Mutating a nanobody against a YbaB/EbfC protein

The target was a YbaB/EbfC DNA-binding family protein from Streptosporangiaceae: MSVSTDDSDQLRSLSSWLEPEPELRGRVGAVERDPAPGTLGPVTEALQIALGSGGAVAALSGVVVAWLGSRPGDVTVKLVRGEDQIEVSAGRVRSLDAGKLVDLTAEIAKVLEDPDDR

The starting binder was a nanobody, numbered sequentially along its chain: QVQLVESGGGSVQAGGSLRLSCVASGDTLSIKNMGWFRQAPGKEREGVAALNVDTGLTYYADSVKGRFTVSLDNAKNTVYLQMNSLKPEDTALYYCAAAIEKVSKFLRPSEYDYWGQGTQVTVSA

The two are predicted to dock like this:
């Protein structure tokens, strides 16, 4: 699956939150584009996450929600798995109480679960 | 009891953009989910885009990914559908829908309780 943001500079930060998770360790890769003329180094456009063993969706959902809650600005994360596409913003996450954050995290995980569970 | 009124439909050439609006009135505090559905002649009604009013989570049909954006203005009880890069295949009657219970499938019409009359979108080649 892929994870992207409307602020691509934030993807390195998100990657650093995902990679320590036991269910995600070694499963996070960067998708990069070639640098524009006159710039240094490649630009990260998205993260590719290998969810093939299952169970990692809940970890991913929790980390993404926590990461969004920690953002000082307004960034939107786009999560794409097969035909499923969902979006969630940092501003929205910061406006939610603890109960609604649990609901959001569970809802993301349910949407991104194996199609046989839909 | 909830009433939904769509607006913003019309005719546009392929590649163009339209913005649909749906104003909710009545018992709007009971609404948990809102969404956009469409029906072309001779086809079944299909979900386009929807959101959870409480969490803000949005969900999109594969056919509109990257082109359509659903959003909500709580102060105005209005849900919007921004449609970019329109194709002739997007030609349909577009309906706004609301559910008073949290839906399990965002784009399943049977989970939605209230419906608008629809607004026509026509995209010419």
């Amino acid at each position: 699956m892929s994870v992207s943001t409307d602020d691509s500079d934030q993807l390195r930060s998100l990657s650093s939150w995902l990679e320590p998770e036991p269910e995600l360790r070694g499963r996070v890769g960067a998708v990069e584009r070639d640098p524009a003329p006159g710039t240094l180094g490649p630009v990260t456009e998205a993260l590719q996450i290998a969810l093939g063993s299952g169970g990692a969706v809940a970890a991913l959902s929790g980390v993404v929600v926590a990461w969004l809650g920690s953002r000082p600005g307004d960034v939107t994360v786009k999560l794409v798995r097969g035909e499923d596409q969902i979006e969630v913003s940092a501003g929205r996450v910061r406006s939610l109480d603890a109960g609604k954050l649990v609901d959001l995290t569970a809802e993301i995980a349910k949407v991104l679960e194996d199609p046989d569970d839909r | 009891q909830v009433q939904l009124v769509e607006s913003g439909g019309g005719s546009v050439q392929a590649g163009g953009s339209l913005r649909l609006s749906c104003v909710a009135s009545g018992d709007t505090l009971s609404i948990k989910n809102m969404g956009w559905f469409r029906q072309a002649p001779g086809k079944e009604r299909e979900g386009v885009a929807a959101l959870n009013v409480d969490t803000g989570l949005t969900y999109y049909a594969d056919s509109v990914k990257g082109r359509f954006t659903v959003s909500l203005d709580n102060a105005k009880n209005t849900v919007y559908l921004q449609m970019n890069s329109l194709k002739p295949e997007d030609t349909a009657l577009y309906y706004c829908a609301a559910a008073i219970e949290k839906v399990s499938k965002f784009l399943r019409p049977s989970e939605y309780d209230y419906w608008g009359q629809g607004t026509q979108v026509t995209v010419s080649a």

All structures and changes in binding described here were predicted, not measured.

The first trial changed G to Y at position 56, in the binder's CDR2. The starting design could not be placed reliably on the target, so G56 had no assignable contacts. With this mutation, the binder ended up with worse predicted binding. Its placement remained uncertain, leaving no structural explanation, and the starting design stayed as the baseline.

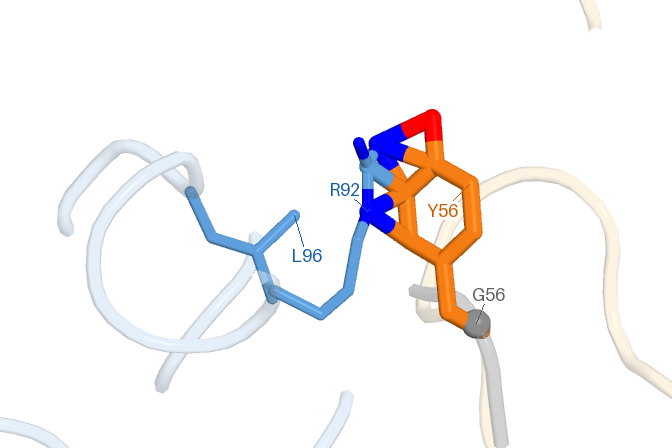
G to Y at position 56 near target R92 and L96, with the old side chain gray, the new one orange and target residues blue. The close-ups each come from a single predicted structure, whose polar contacts are dashed; only those that persist from model to model count as bonds in the text.

The second trial changed Y to M at position 59, also in CDR2, where the old residue's contacts were likewise unknown. Modeling suggested that the binder gained affinity for the target. It now adopted a well-defined position, with M59 against target D84, I86 and V111. Flexible, nonpolar methionine may have fitted against the latter two better than a rigid ring. This design became the baseline.

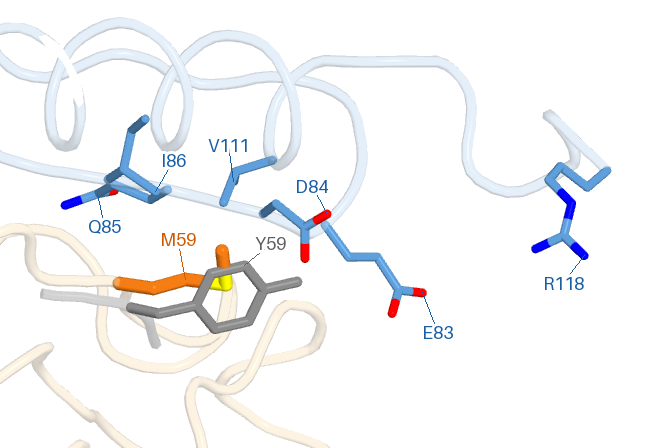
Y to M at position 59, with target residues including D84, I86 and V111.

The third trial changed N to Q at position 52 in CDR2. N52 lay against E107, on a target helix, and hydrogen-bonded to it. The predicted effect on affinity was strongly detrimental. The binder lost its defined placement, perhaps because the extra methylene pushed the amide beyond a good bonding position. N52 was kept.

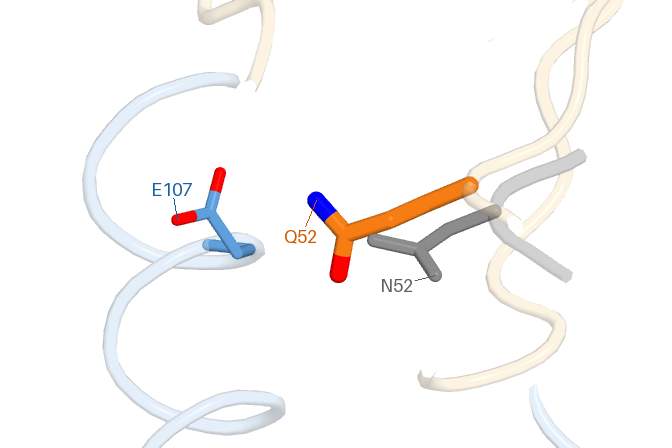
N to Q at position 52, with target E107.

The fourth trial changed T to E at position 55 in CDR2. T55 touched target L104 and hydrogen-bonded to E107, with a backbone hydrogen bond to R92 as well. The binder ended up binding far worse in the prediction, and no dependable arrangement emerged. Glutamate probably both removed a hydrogen-bond donor and repelled E107. T55 stayed.

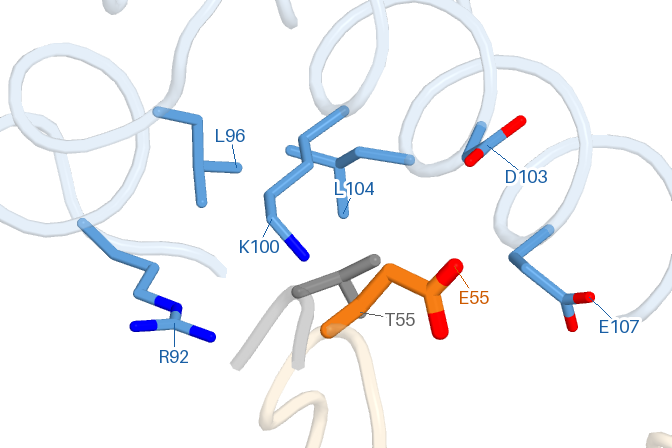
T to E at position 55, with target residues including R92, L104 and E107.

The fifth trial changed N to T at position 52, replacing the amide that bonded to target E107. Modeling suggested that the binder roughly retained its affinity. T52 preserved both the hydrogen bond and the packing, so a compact hydroxyl group apparently could do the same job. Nearby, binder T55 gained contact with target D103, while binder D54 came close to that same negative charge. The baseline was unchanged.

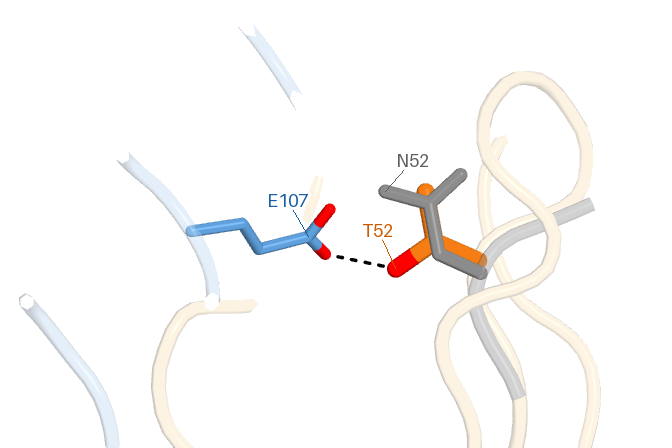
N to T at position 52, with target E107.

The sixth trial changed G to R at position 56. In the baseline, G56 only grazed target E87 and R92. The expected effect on affinity was severely detrimental. The complex became uncertain, possibly because the new positive charge was repelled by R92, and the mutation was dropped.

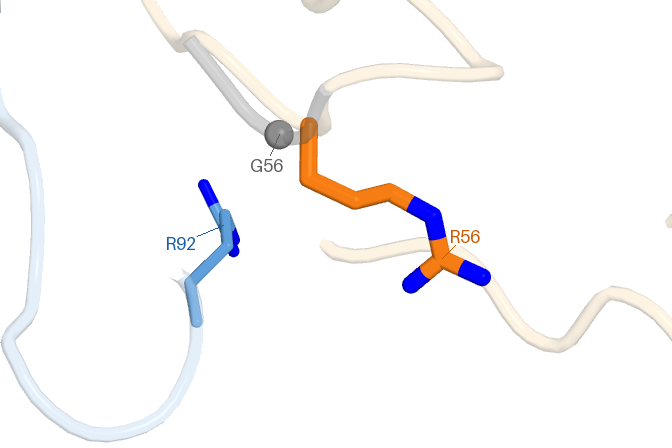
G to R at position 56, with target R92.

The seventh trial again changed G to Y at position 56, now with M59 present and the glycine just brushing target E87 and R92. The binder ended up with better predicted binding. Y56 rested on target R92 and L96, while binder T55 gained contact with target D103 and binder R108 with target R118. An aromatic face suits an arginine's flat, charged end, but the first trial suggests that this paid off only once the binder was well seated. Y56 joined M59 in the baseline.

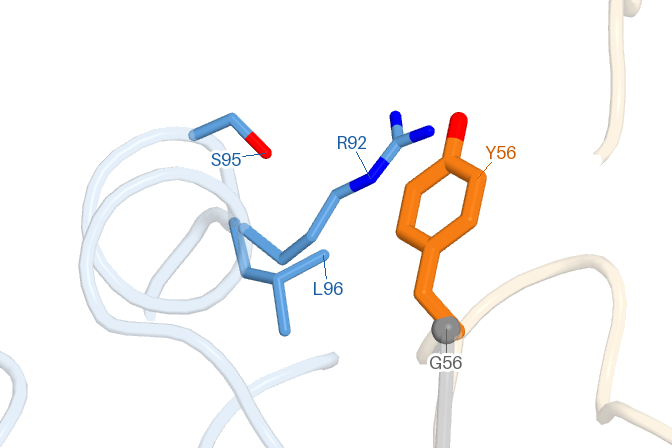
G to Y at position 56, with target R92, S95 and L96.

The eighth trial changed K to I at position 105, in CDR3. K105 made only glancing contact with D114, D116 and D117 in the target's acidic tail. Modeling suggested that the binder lost much of its affinity. It could no longer be positioned with confidence. Opposite charges attract without close packing, which may explain why the lysine mattered. It was retained.

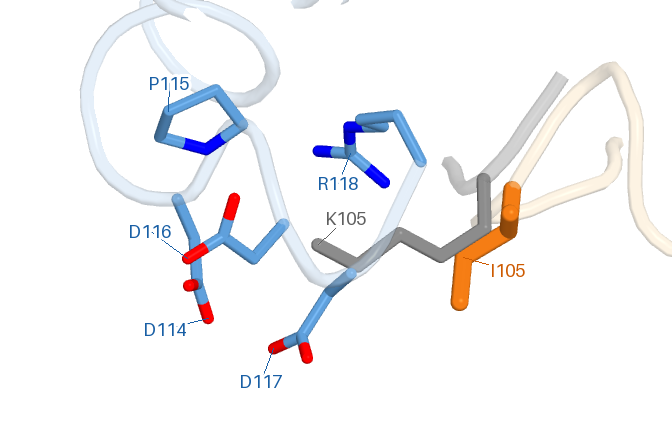
K to I at position 105, with target residues D114 through R118.

The ninth trial changed L to Y at position 57 in CDR2. L57 nestled among I86 on a target strand and L104, E107 and I108 on the helix. The predicted effect on affinity was highly detrimental. No reliable complex remained, suggesting that this largely nonpolar site could not accommodate a longer ring with a polar tip. L57 stayed.

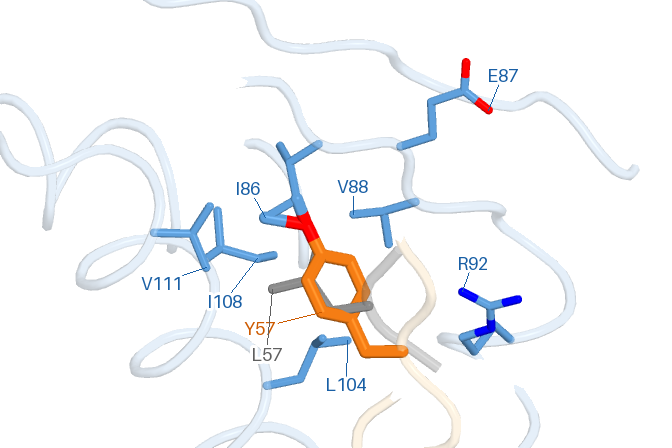
L to Y at position 57, with target residues including I86, L104 and I108.

The tenth trial changed T to L at position 58 in CDR2. T58 formed a main-chain hydrogen bond with the backbone of E87, on the target strand. The binder ended up binding far better in the model. L58 kept that bond and also lay against E87, where it may have covered the glutamate's nonpolar stem and sheltered the backbone pairing from water. The baseline now carried Y56, L58 and M59.

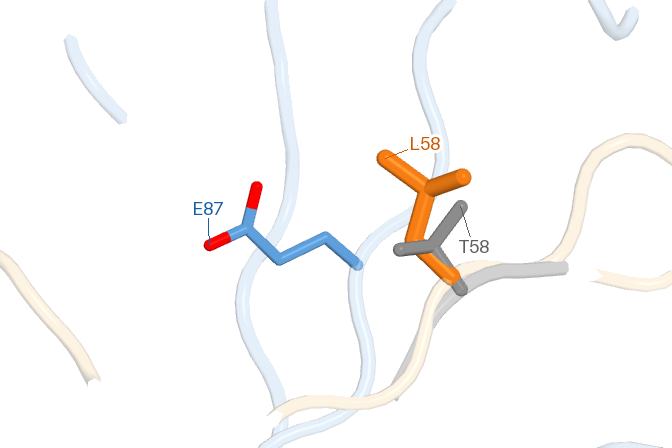
T to L at position 58, with target E87.

The eleventh trial changed N to S at position 52, where asparagine still touched and bonded to target E107. Modeling suggested that affinity stayed about the same. S52 kept the hydrogen bond but not the packing, while binder T55 now leaned on E107. In CDR3, K102 formed a salt bridge with target D103, and F106 shifted from target E107 to V111. A short hydrogen-bond donor again seemed sufficient. The baseline kept N52.

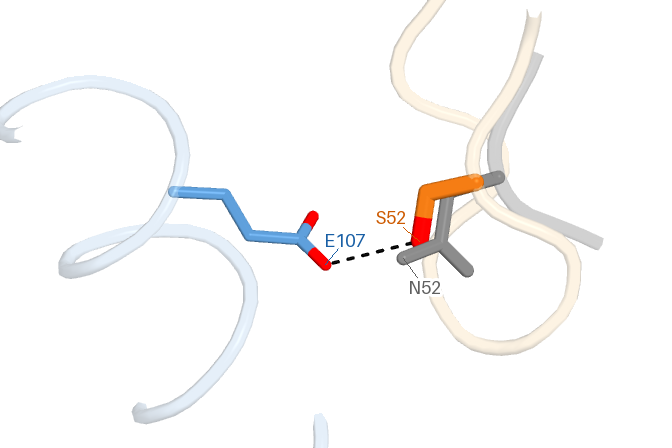
N to S at position 52, with target E107.

The twelfth trial changed Y to L at position 56, whose ring lay on target R92 in the current baseline. The expected effect on affinity was sharply detrimental. L56 still touched R92, so contact alone did not explain the difference. Leucine may have lacked the attraction between an aromatic ring and a positive charge. Y56 remained.

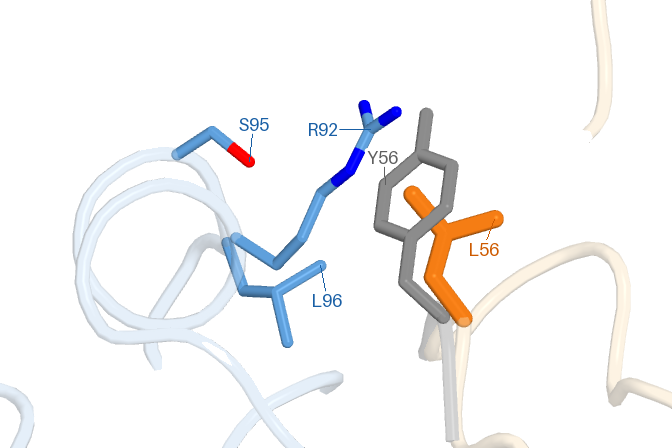
Y to L at position 56, with target R92, S95 and L96.

The thirteenth trial changed D to F at position 54 in CDR2. D54 only skimmed target L96 and K100. The binder ended up with much weaker predicted binding. F54 made similarly faint contacts, which left the result unexplained, although aspartate may have supported the loop's shape or attracted K100. D54 was kept.

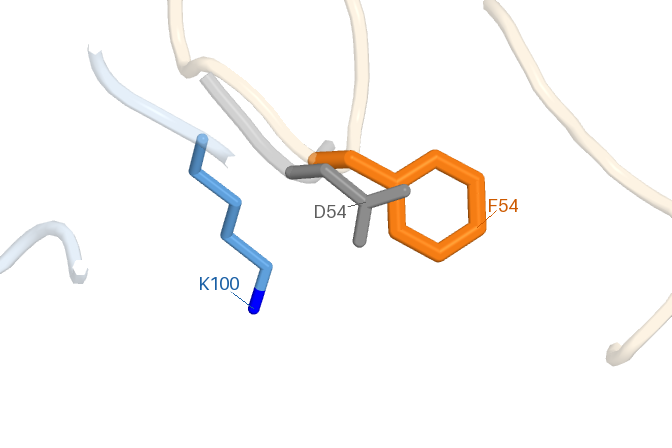
D to F at position 54, with target K100.

The fourteenth trial changed N to K at position 52, the hydrogen-bond partner of target E107. Modeling suggested a large loss of affinity. K52 formed a salt bridge with E107, but binder D54 now sat near that negative charge. Binder T55 also lost contact with target D103, and binder F106 with E107. As with glutamine, the side chain was probably too long, despite its complementary charge. The mutation was discarded.

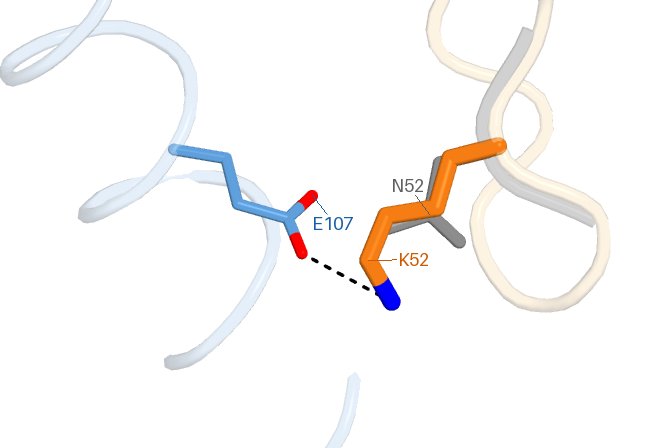
N to K at position 52, with target E107.

The fifteenth trial changed V to Y at position 103 in CDR3. V103 had only slight contact with target E107. The predicted effect on affinity was strongly detrimental. Y103 found no consistent partner on the target, so the contacts offered little explanation, though its bulk may have disturbed the loop. V103 stayed.

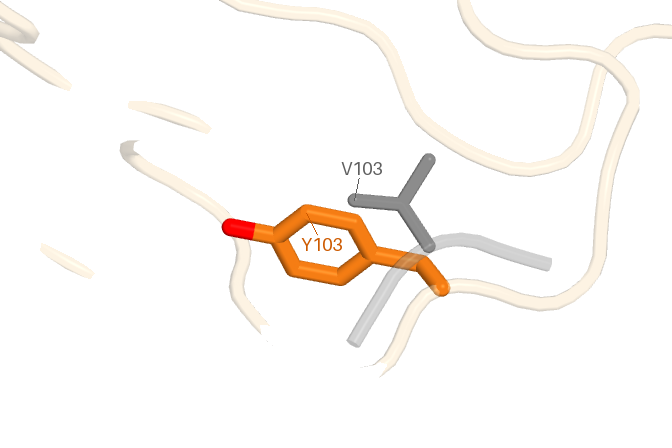
V to Y at position 103, with no target residue near enough to be drawn.

The best design overall was the baseline from the tenth trial, combining Y to M at position 59, G to Y at position 56 and T to L at position 58. It was predicted to bind far better than the starting design, with a confidently modeled interface.

Its sequence was: QVQLVESGGGSVQAGGSLRLSCVASGDTLSIKNMGWFRQAPGKEREGVAALNVDTYLLMYADSVKGRFTVSLDNAKNTVYLQMNSLKPEDTALYYCAAAIEKVSKFLRPSEYDYWGQGTQVTVSA

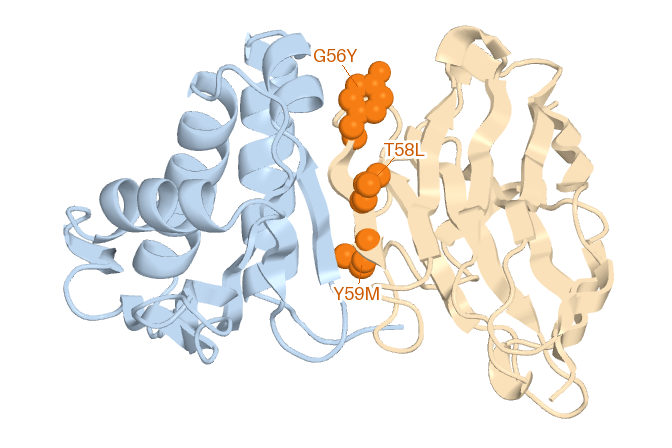
The final complex, with the target pale blue, the binder pale orange and the side chains that differ from the start as orange spheres.

Against this target, the predictions favored an interface carried mainly by CDR2. Binder L57 and M59 supplied nonpolar, nonaromatic side chains to the patch formed by target I86, L104, I108 and V111. Binder L58 and framework Y60 paired their backbones with target E87 and Q85, with leucine preferred over threonine at 58. Target E107 was best served by short hydrogen-bond donors: N, T or S at binder position 52, and T at 55. Target R92 favored tyrosine at binder position 56 once M59 was present. In CDR3, positive side chains met the acidic tail, with K105 forming a salt bridge to target D114 and R108 bonding to the backbone of target D117.

The predictions disfavored long side chains at binder position 52, glutamate at 55, arginine or leucine at 56, tyrosine at 57 and a nonpolar replacement for K105. They also argued against aromatic replacements for binder D54 and V103, whose faint contacts did not make them free to change.